The target is the flagellar secretion chaperone FliS from Limnohabitans, possibly just one domain of it.

Target sequence: MYLSVHAKAAKAYRHIDAVTQVDGASPGQLLILLFENLHSQLLRAHKALGENNIADKGLALGKAVRILDEGLKAALTKNTDDVFTQSLGDLYGYCAKRLTQANFYNDPLPIEEVIRLMNPIAEAWKSIVAQQAQALRPMEVA

Starting minibinder: MTKKEKAKKLFKMFKESAKKIAKEEGLSDEQAVELLMAVISAYLIVFFGDEVYPEDIEEYKKALLE

Here is the predicted structure of the unmutated complex.
Amino acid sequence: MYLSVHAKAAKAYRHIDAVTQVDGASPGQLLILLFENLHSQLLRAHKALGENNIADKGLALGKAVRILDEGLKAALTKNTDDVFTQSLGDLYGYCAKRLTQANFYNDPLPIEEVIRLMNPIAEAWKSIVAQQAQALRPMEVA
Amino acid sequence: MTKKEKAKKLFKMFKESAKKIAKEEGLSDEQAVELLMAVISAYLIVFFGDEVYPEDIEEYKKALLE
């Protein structure tokens, strides 16, 4: 189950990054939080690098790599035969490797690459989660 | 086998995954296609480089709907 796999990743990430709680958050909403935090850290790192703020760049890239490795990739089952899950894991690993290279070489290009690769994936999940949230509200009342 | 031919073989395997995912996750066919296209497009760009073009990706999208 792909949504349930990413829900485990979202829960693991909440332990790593912050104690801020979203009571009643669905597994999908937790996954979106991971993608939004990743995107935020990538933008922060890119800006910090352009300002020659090496400390802030390193902090942001470190968090982004942990989201990819410890939040997103670690939740995927390594022994599944499903090609979709394997490809997603390979992609997360590639992105983490590229961000590590960006961090070591102070190179903004791998940051831009990861943003381009991850944005369509994040938008697809956001669309699915938004539709599932509406399906769970039978009265459609605010 | 060329990288393009390997990409086609991988996409054929993704088609079977799309059917399974749609059934297991309760996704509409449109949702399953959108998600799988996002993942495989990124995967092909990363691991198959310059041998995969936007028109190839559109061809693969059509194959998922059939």

All structures and binding changes here come from computer predictions, and none has been measured.

## Round 1: S17H and A38M

What happens when S17H and A38M enlarge a small residue in each of the binder's first two helices?

Result: Computed binding goes down, and the variant cannot be placed reliably. In the parent, the starting design, Ser17 grazes the target's Asp82, Val83 and Phe84, while Ala38 rests against its Pro120 and Ile121. Either site may lack room, but the pair cannot show which.

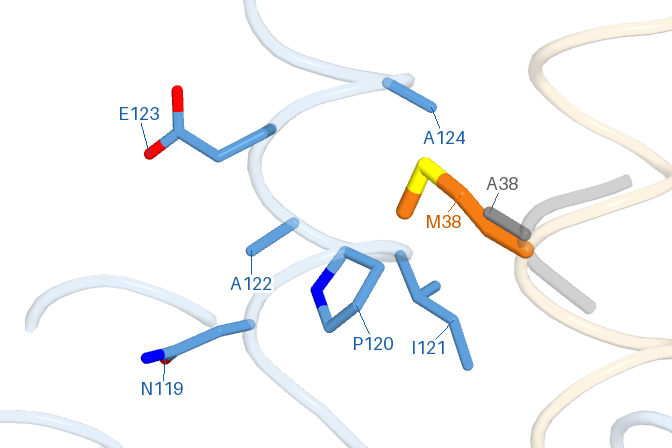
A38M, overlaid on the parent's pose near the target's Pro120 and Ile121, with the old side chain gray, the new one orange and target residues blue. Dashes in these pictures mark polar contacts in a single prediction; a bond that most other predictions lack is treated as absent in the text.

## Round 2: Q31F

How does an aromatic ring fare early in the binder's second helix, with Q31F?

Result: The variant is a poorer predicted binder, with an uncertain pose. Gln31 lies against the target's Ile128 and hydrogen-bonds to its Gln131. Phenylalanine cannot make that bond, which may explain the loss.

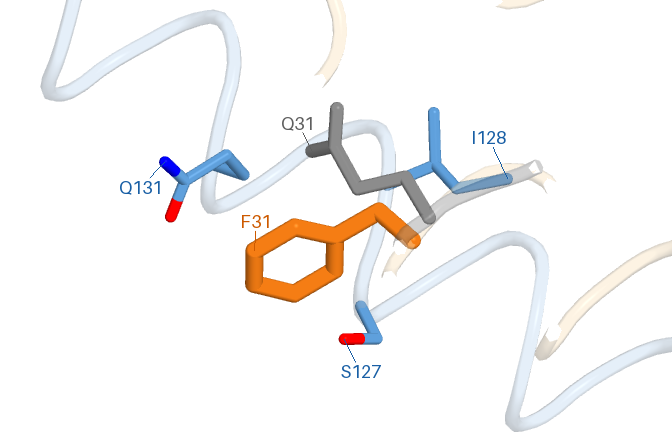
Q31F beside the target's Ser127, Ile128 and Gln131.

## Round 3: Y43M

What does Y43M do, trading a ring for a flexible chain in the second helix?

Result: It is expected to reduce affinity, and no dependable pose emerges. Tyr43 covers the target's Ser87 and Asp90. Methionine has neither its broad face nor its hydroxyl, and probably suits this polar patch less well.

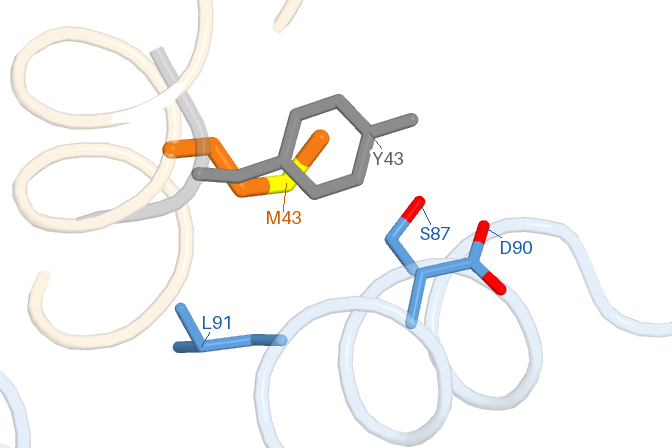
Y43M near the target's Ser87, Asp90 and Leu91.

## Round 4: E34M and L35G

What follows from changing neighbors in the second helix, with E34M and L35G?

Result: Predicted binding weakens, leaving the binder's placement in doubt. Glu34 only brushes the target's Ala124 and Ser127, whereas Leu35 nestles against its Phe84, Trp125 and Ile128. Glycine removes that hydrophobic side chain and tends to destabilize helices, so it is the likelier cause, though it is not tested alone.

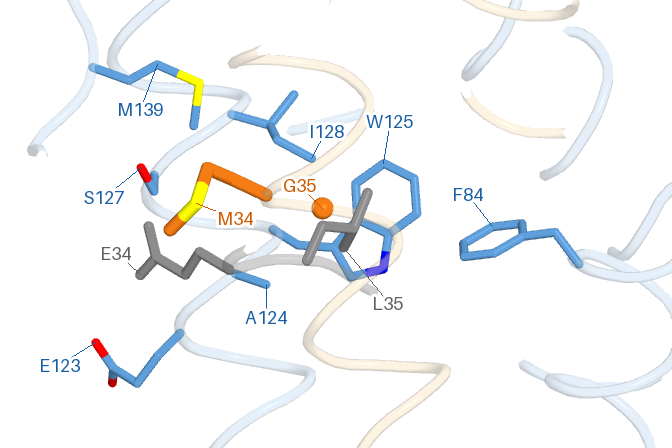
L35G and E34M near the target's Phe84, Ala124, Trp125, Ser127 and Ile128.

## Round 5: A42W

How does the second helix respond to a much larger side chain, with A42W?

Result: Computed binding drops, and the model finds no convincing arrangement. Ala42 sits against the target's Leu91. Tryptophan is also hydrophobic, but probably needs more space than this site offers.

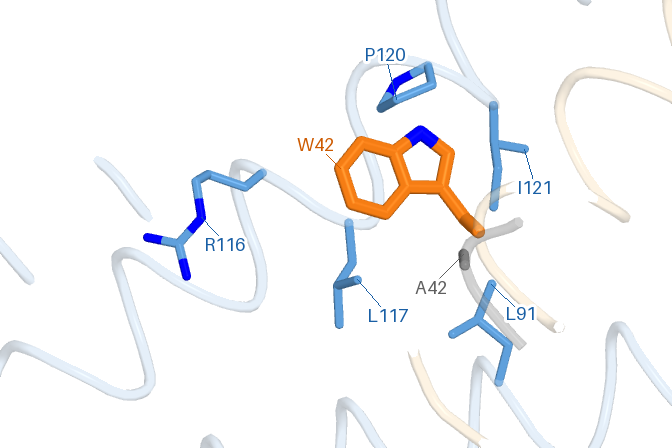
A42W among the target's Leu91, Leu117, Pro120 and Ile121.

## Round 6: F14L

What changes when F14L puts an aliphatic side chain in place of a ring in the first helix?

Result: Predicted affinity stays about the same. Leucine keeps Phe14's contacts with the target's Val83 and Phe84 but not with Ser87, and the binder's Glu25 loses a hydrogen bond to the backbone of target Leu3. Hydrophobic character seems to matter more here than the ring. The parent keeps phenylalanine.

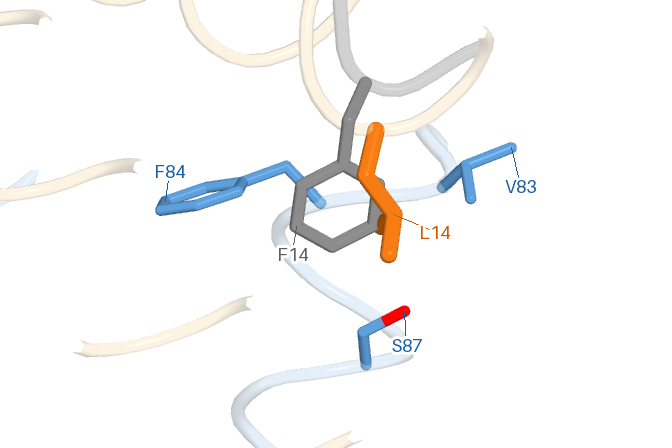
F14L beside the target's Val83, Phe84 and Ser87.

## Round 7: L35M and F47R

What comes of pairing L35M with F47R, which adds a positive charge late in the second helix?

Result: The pair is expected to reduce affinity, and the pose is unreliable. Leu35 occupies the target's hydrophobic patch around Trp125, and Phe47 touches its Asp90. Arginine looks like a natural partner for aspartate, but any benefit is hidden, and neither mutation can be blamed alone.

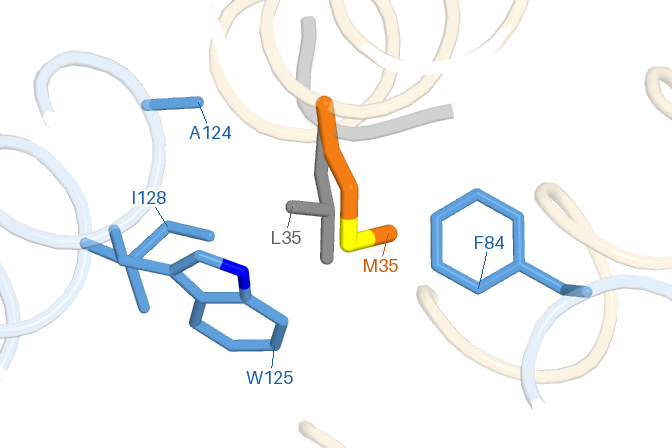
L35M near the target's Phe84, Ala124, Trp125 and Ile128.

## Round 8: E25K

What is the effect of reversing a charge at the end of the first helix, with E25K?

Result: This is a poorer predicted binder, without a trustworthy pose. Glu25 lies along the target's N-terminus and hydrogen-bonds to the backbone of Tyr2 and Leu3. A carboxylate can accept bonds from backbone NH groups and lysine's amine cannot, so an anchor is probably lost.

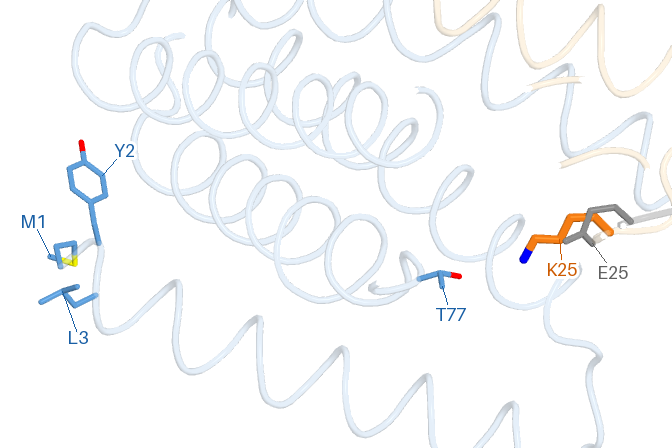
E25K beside the target's Met1, Tyr2 and Leu3.

## Round 9: E34R

What about reversing a charge in the second helix, with E34R?

Result: Computed binding goes up. Where Glu34 merely skims the surface, Arg34 lies against the target's Ala124 and hydrogen-bonds to its Ser127. The longer side chain, tipped with hydrogen-bond donors, appears to bridge the gap. This variant becomes the parent.

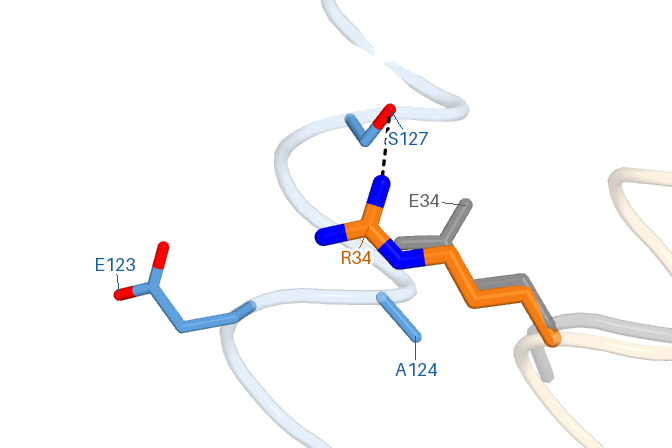
E34R near the target's Glu123, Ala124 and Ser127.

## Round 10: F47D

How does F47D fare, placing an acid late in the second helix?

Result: It is expected to enhance affinity. Phe47 touches the target's Asp90, but Asp47 makes no lasting contact. Elsewhere, the binder's Tyr43 gains a hydrogen bond to the backbone of target Ser87, and its Ile45 meets target Leu117. Meanwhile, Arg34's bond to Ser127 disappears, as do the contacts of binder Leu35 and Val39 with target Ile128 and Leu88, respectively.

The binder may settle differently without the ring, though these mixed changes do not clearly explain the gain. F47D joins the parent.

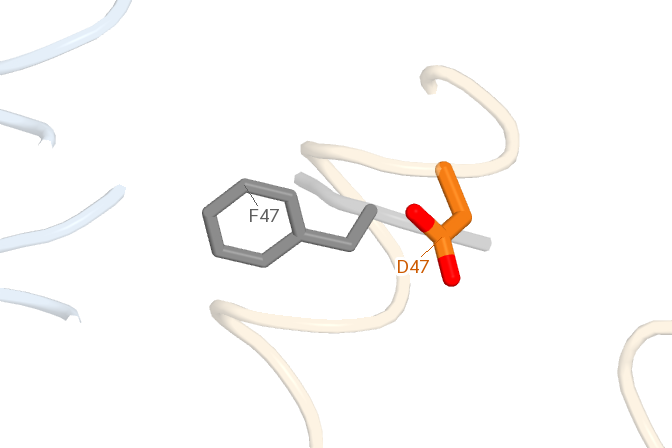
F47D, with the old binder overlaid on the new pose and no target residue near enough to draw.

## Round 11: M13I

What does a branched side chain do in the first helix, with M13I?

Result: Computed binding goes down. Methionine and isoleucine both touch the target's Val83, so the contacts offer no explanation. Isoleucine's stiffer shape may simply fit less comfortably.

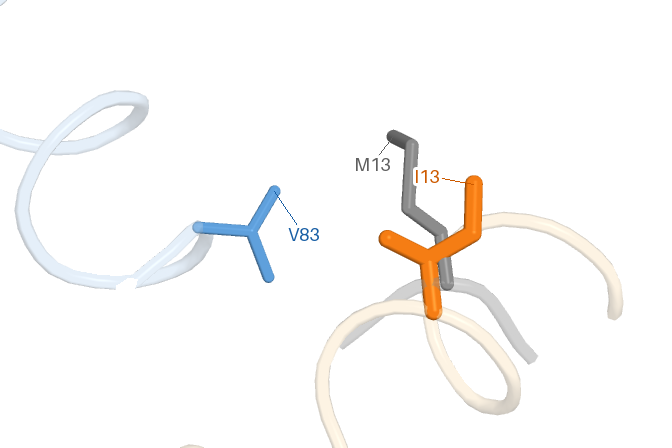
M13I next to the target's Val83.

## Round 12: V46I

What difference does one extra carbon make in the second helix, with V46I?

Result: The variant is a better predicted binder. Like valine, Ile46 contacts the target's Tyr94 and Leu117, and it may fill the space between them more fully. Farther away, the binder's Glu25 gains a hydrogen bond to the backbone of target Leu3. V46I is carried forward.

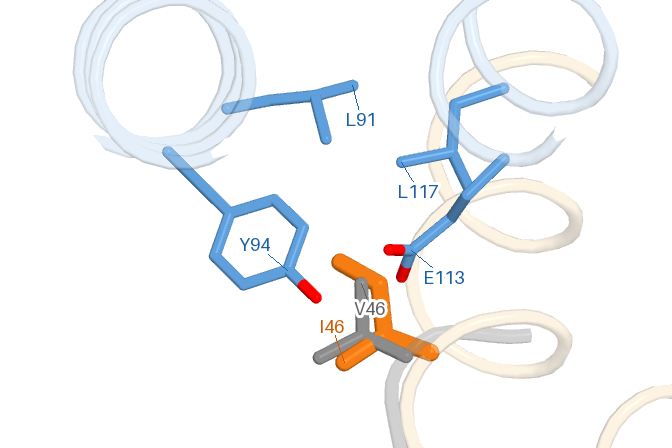
V46I among the target's Leu91, Tyr94, Glu113 and Leu117.

## Round 13: K20D and L36M

What happens when K20D reverses a charge in the first helix and L36M lengthens a side chain in the second?

Result: Computed binding rises sharply. Position 20 has no persistent target contact before or after, and Met36 meets the target's Phe84 as leucine does. The changes lie elsewhere: binder Ser17 shifts its packing from Phe84 to Asp82, Ala18 reaches Phe84, and Val39 picks up target Ile121.

The helices may seat better around Phe84, but neither mutation can take the credit alone. Both enter the parent.

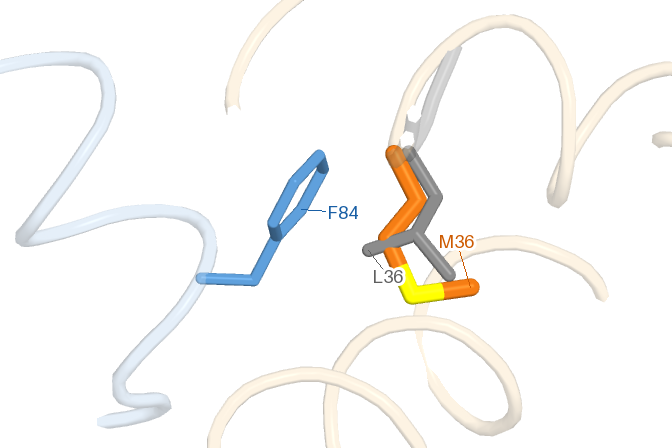
L36M against the target's Phe84.

## Round 14: R34N

How does a shorter, neutral side chain do in the second helix, with R34N?

Result: Predicted affinity falls. Asn34 only grazes the target's Ala124 and lacks the bond to Ser127 that Arg34 makes in the current parent. The backbone of binder Gly26 also loses a hydrogen bond to target Gln132. As with glutamate, the reach is probably too short, and arginine stays.

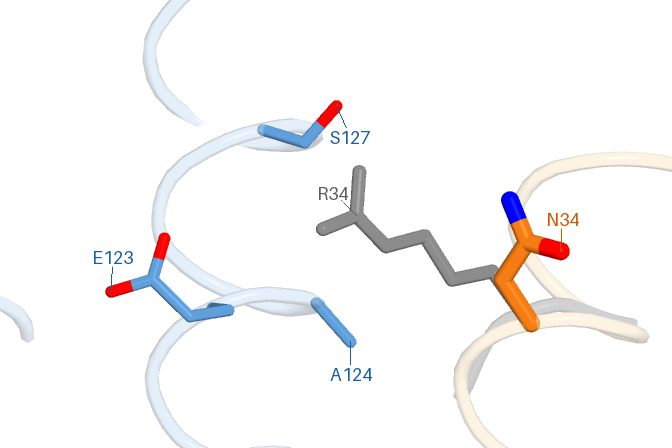
R34N near the target's Glu123, Ala124 and Ser127.

## Round 15: Q31Y

What does Q31Y do, offering a ring with a hydroxyl early in the second helix?

Result: It is expected to reduce affinity greatly, and no credible pose is found. Gln31 still touches the target's Ile128 and bonds to its Gln131. Both phenylalanine and tyrosine do worse here, suggesting that a bulky ring cannot replace the slim amide, even with a polar tip.

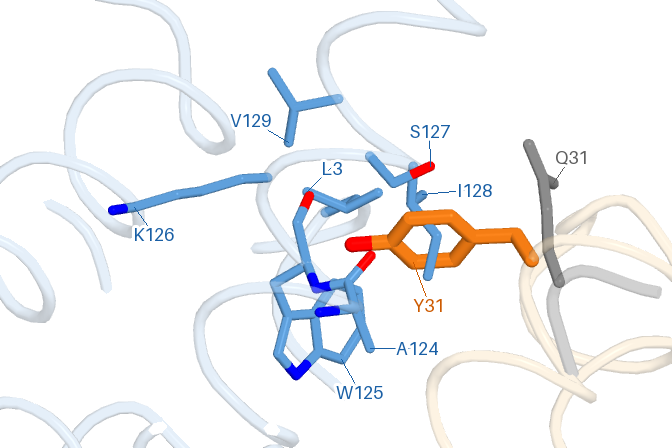
Q31Y, overlaid on the parent's pose near the target's Leu3, Ser127 and Ile128.

## Round 16: L35I and I46K

What follows when L35I moves a branch point and I46K adds a charge, both in the second helix?

Result: The variant is a far poorer predicted binder. Ile35 keeps the target's Phe84 and Trp125 and adds Ala124 and Ile128, while Lys46 still touches its Tyr94 and Leu117. However, binder Ser17 loses target Asp82 and a hydrogen bond to Phe84's backbone, and binder Ile21 loses target Met1.

A charge on a hydrophobic patch is a plausible cost, though isoleucine could also disturb the fit. Neither mutation is kept.

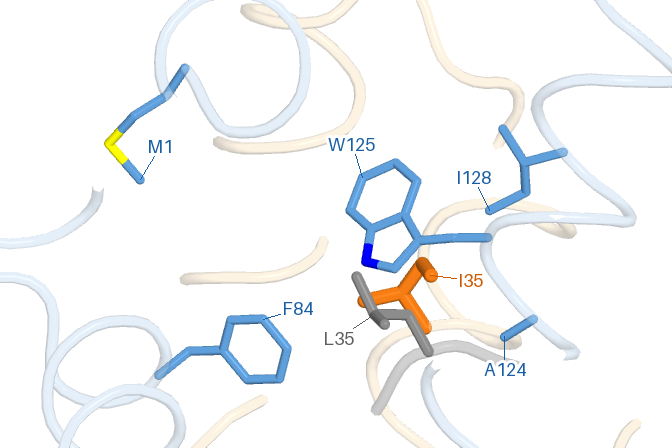
L35I among the target's Phe84, Ala124, Trp125 and Ile128.

## What the predictions favor

The best design is the round 13 variant, carrying K20D, E34R, L36M, V46I and F47D. Its interface is confidently modelled, and it is a far better predicted binder than the start.

Final sequence: MTKKEKAKKLFKMFKESAKDIAKEEGLSDEQAVRLMMAVISAYLIIDFGDEVYPEDIEEYKKALLE

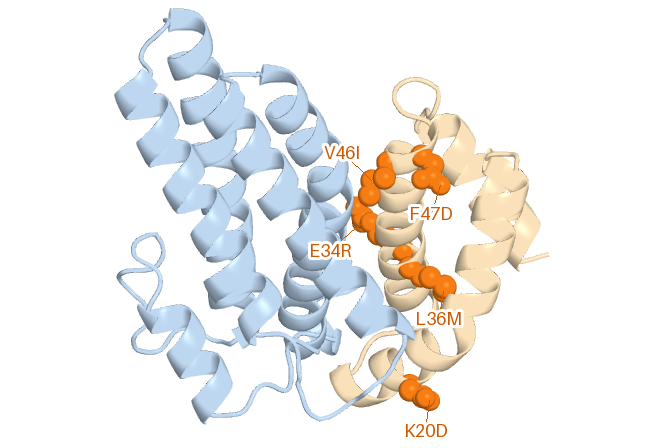
The final complex, with the target pale blue, the binder pale orange and side chains that differ from the start as orange spheres.

The predictions favor a hydrophobic core around the target's Phe84, supplied by binder Phe14, Ala18, Leu35, Met36 and Val39. Leucine also serves at position 14, while methionine is preferred to isoleucine at 13. Along the second helix, small Ala38 and Ala42 fit against target Pro120, Ile121 and Leu91, and Ile46 suits target Tyr94 and Leu117.

Polar anchors surround this core. Binder Glu25 holds the target's N-terminal backbone, Gln31 bonds to Gln131, long Arg34 reaches Ser127, and Tyr43 bonds to the backbone of Ser87 and Leu91. Binder Asp50, never varied, forms a salt bridge with target Arg116. Aspartate is favored over phenylalanine at binder position 47, and Asp20 and Met36 are supported only as a pair.

The substitutions to avoid in the binder are rings at position 31, lysine at 25, asparagine at 34, tryptophan at 42 and methionine at 43. On the weaker evidence of paired mutations, the predictions also discourage enlarging Ser17 or Ala38, replacing Leu35, or putting lysine at 46.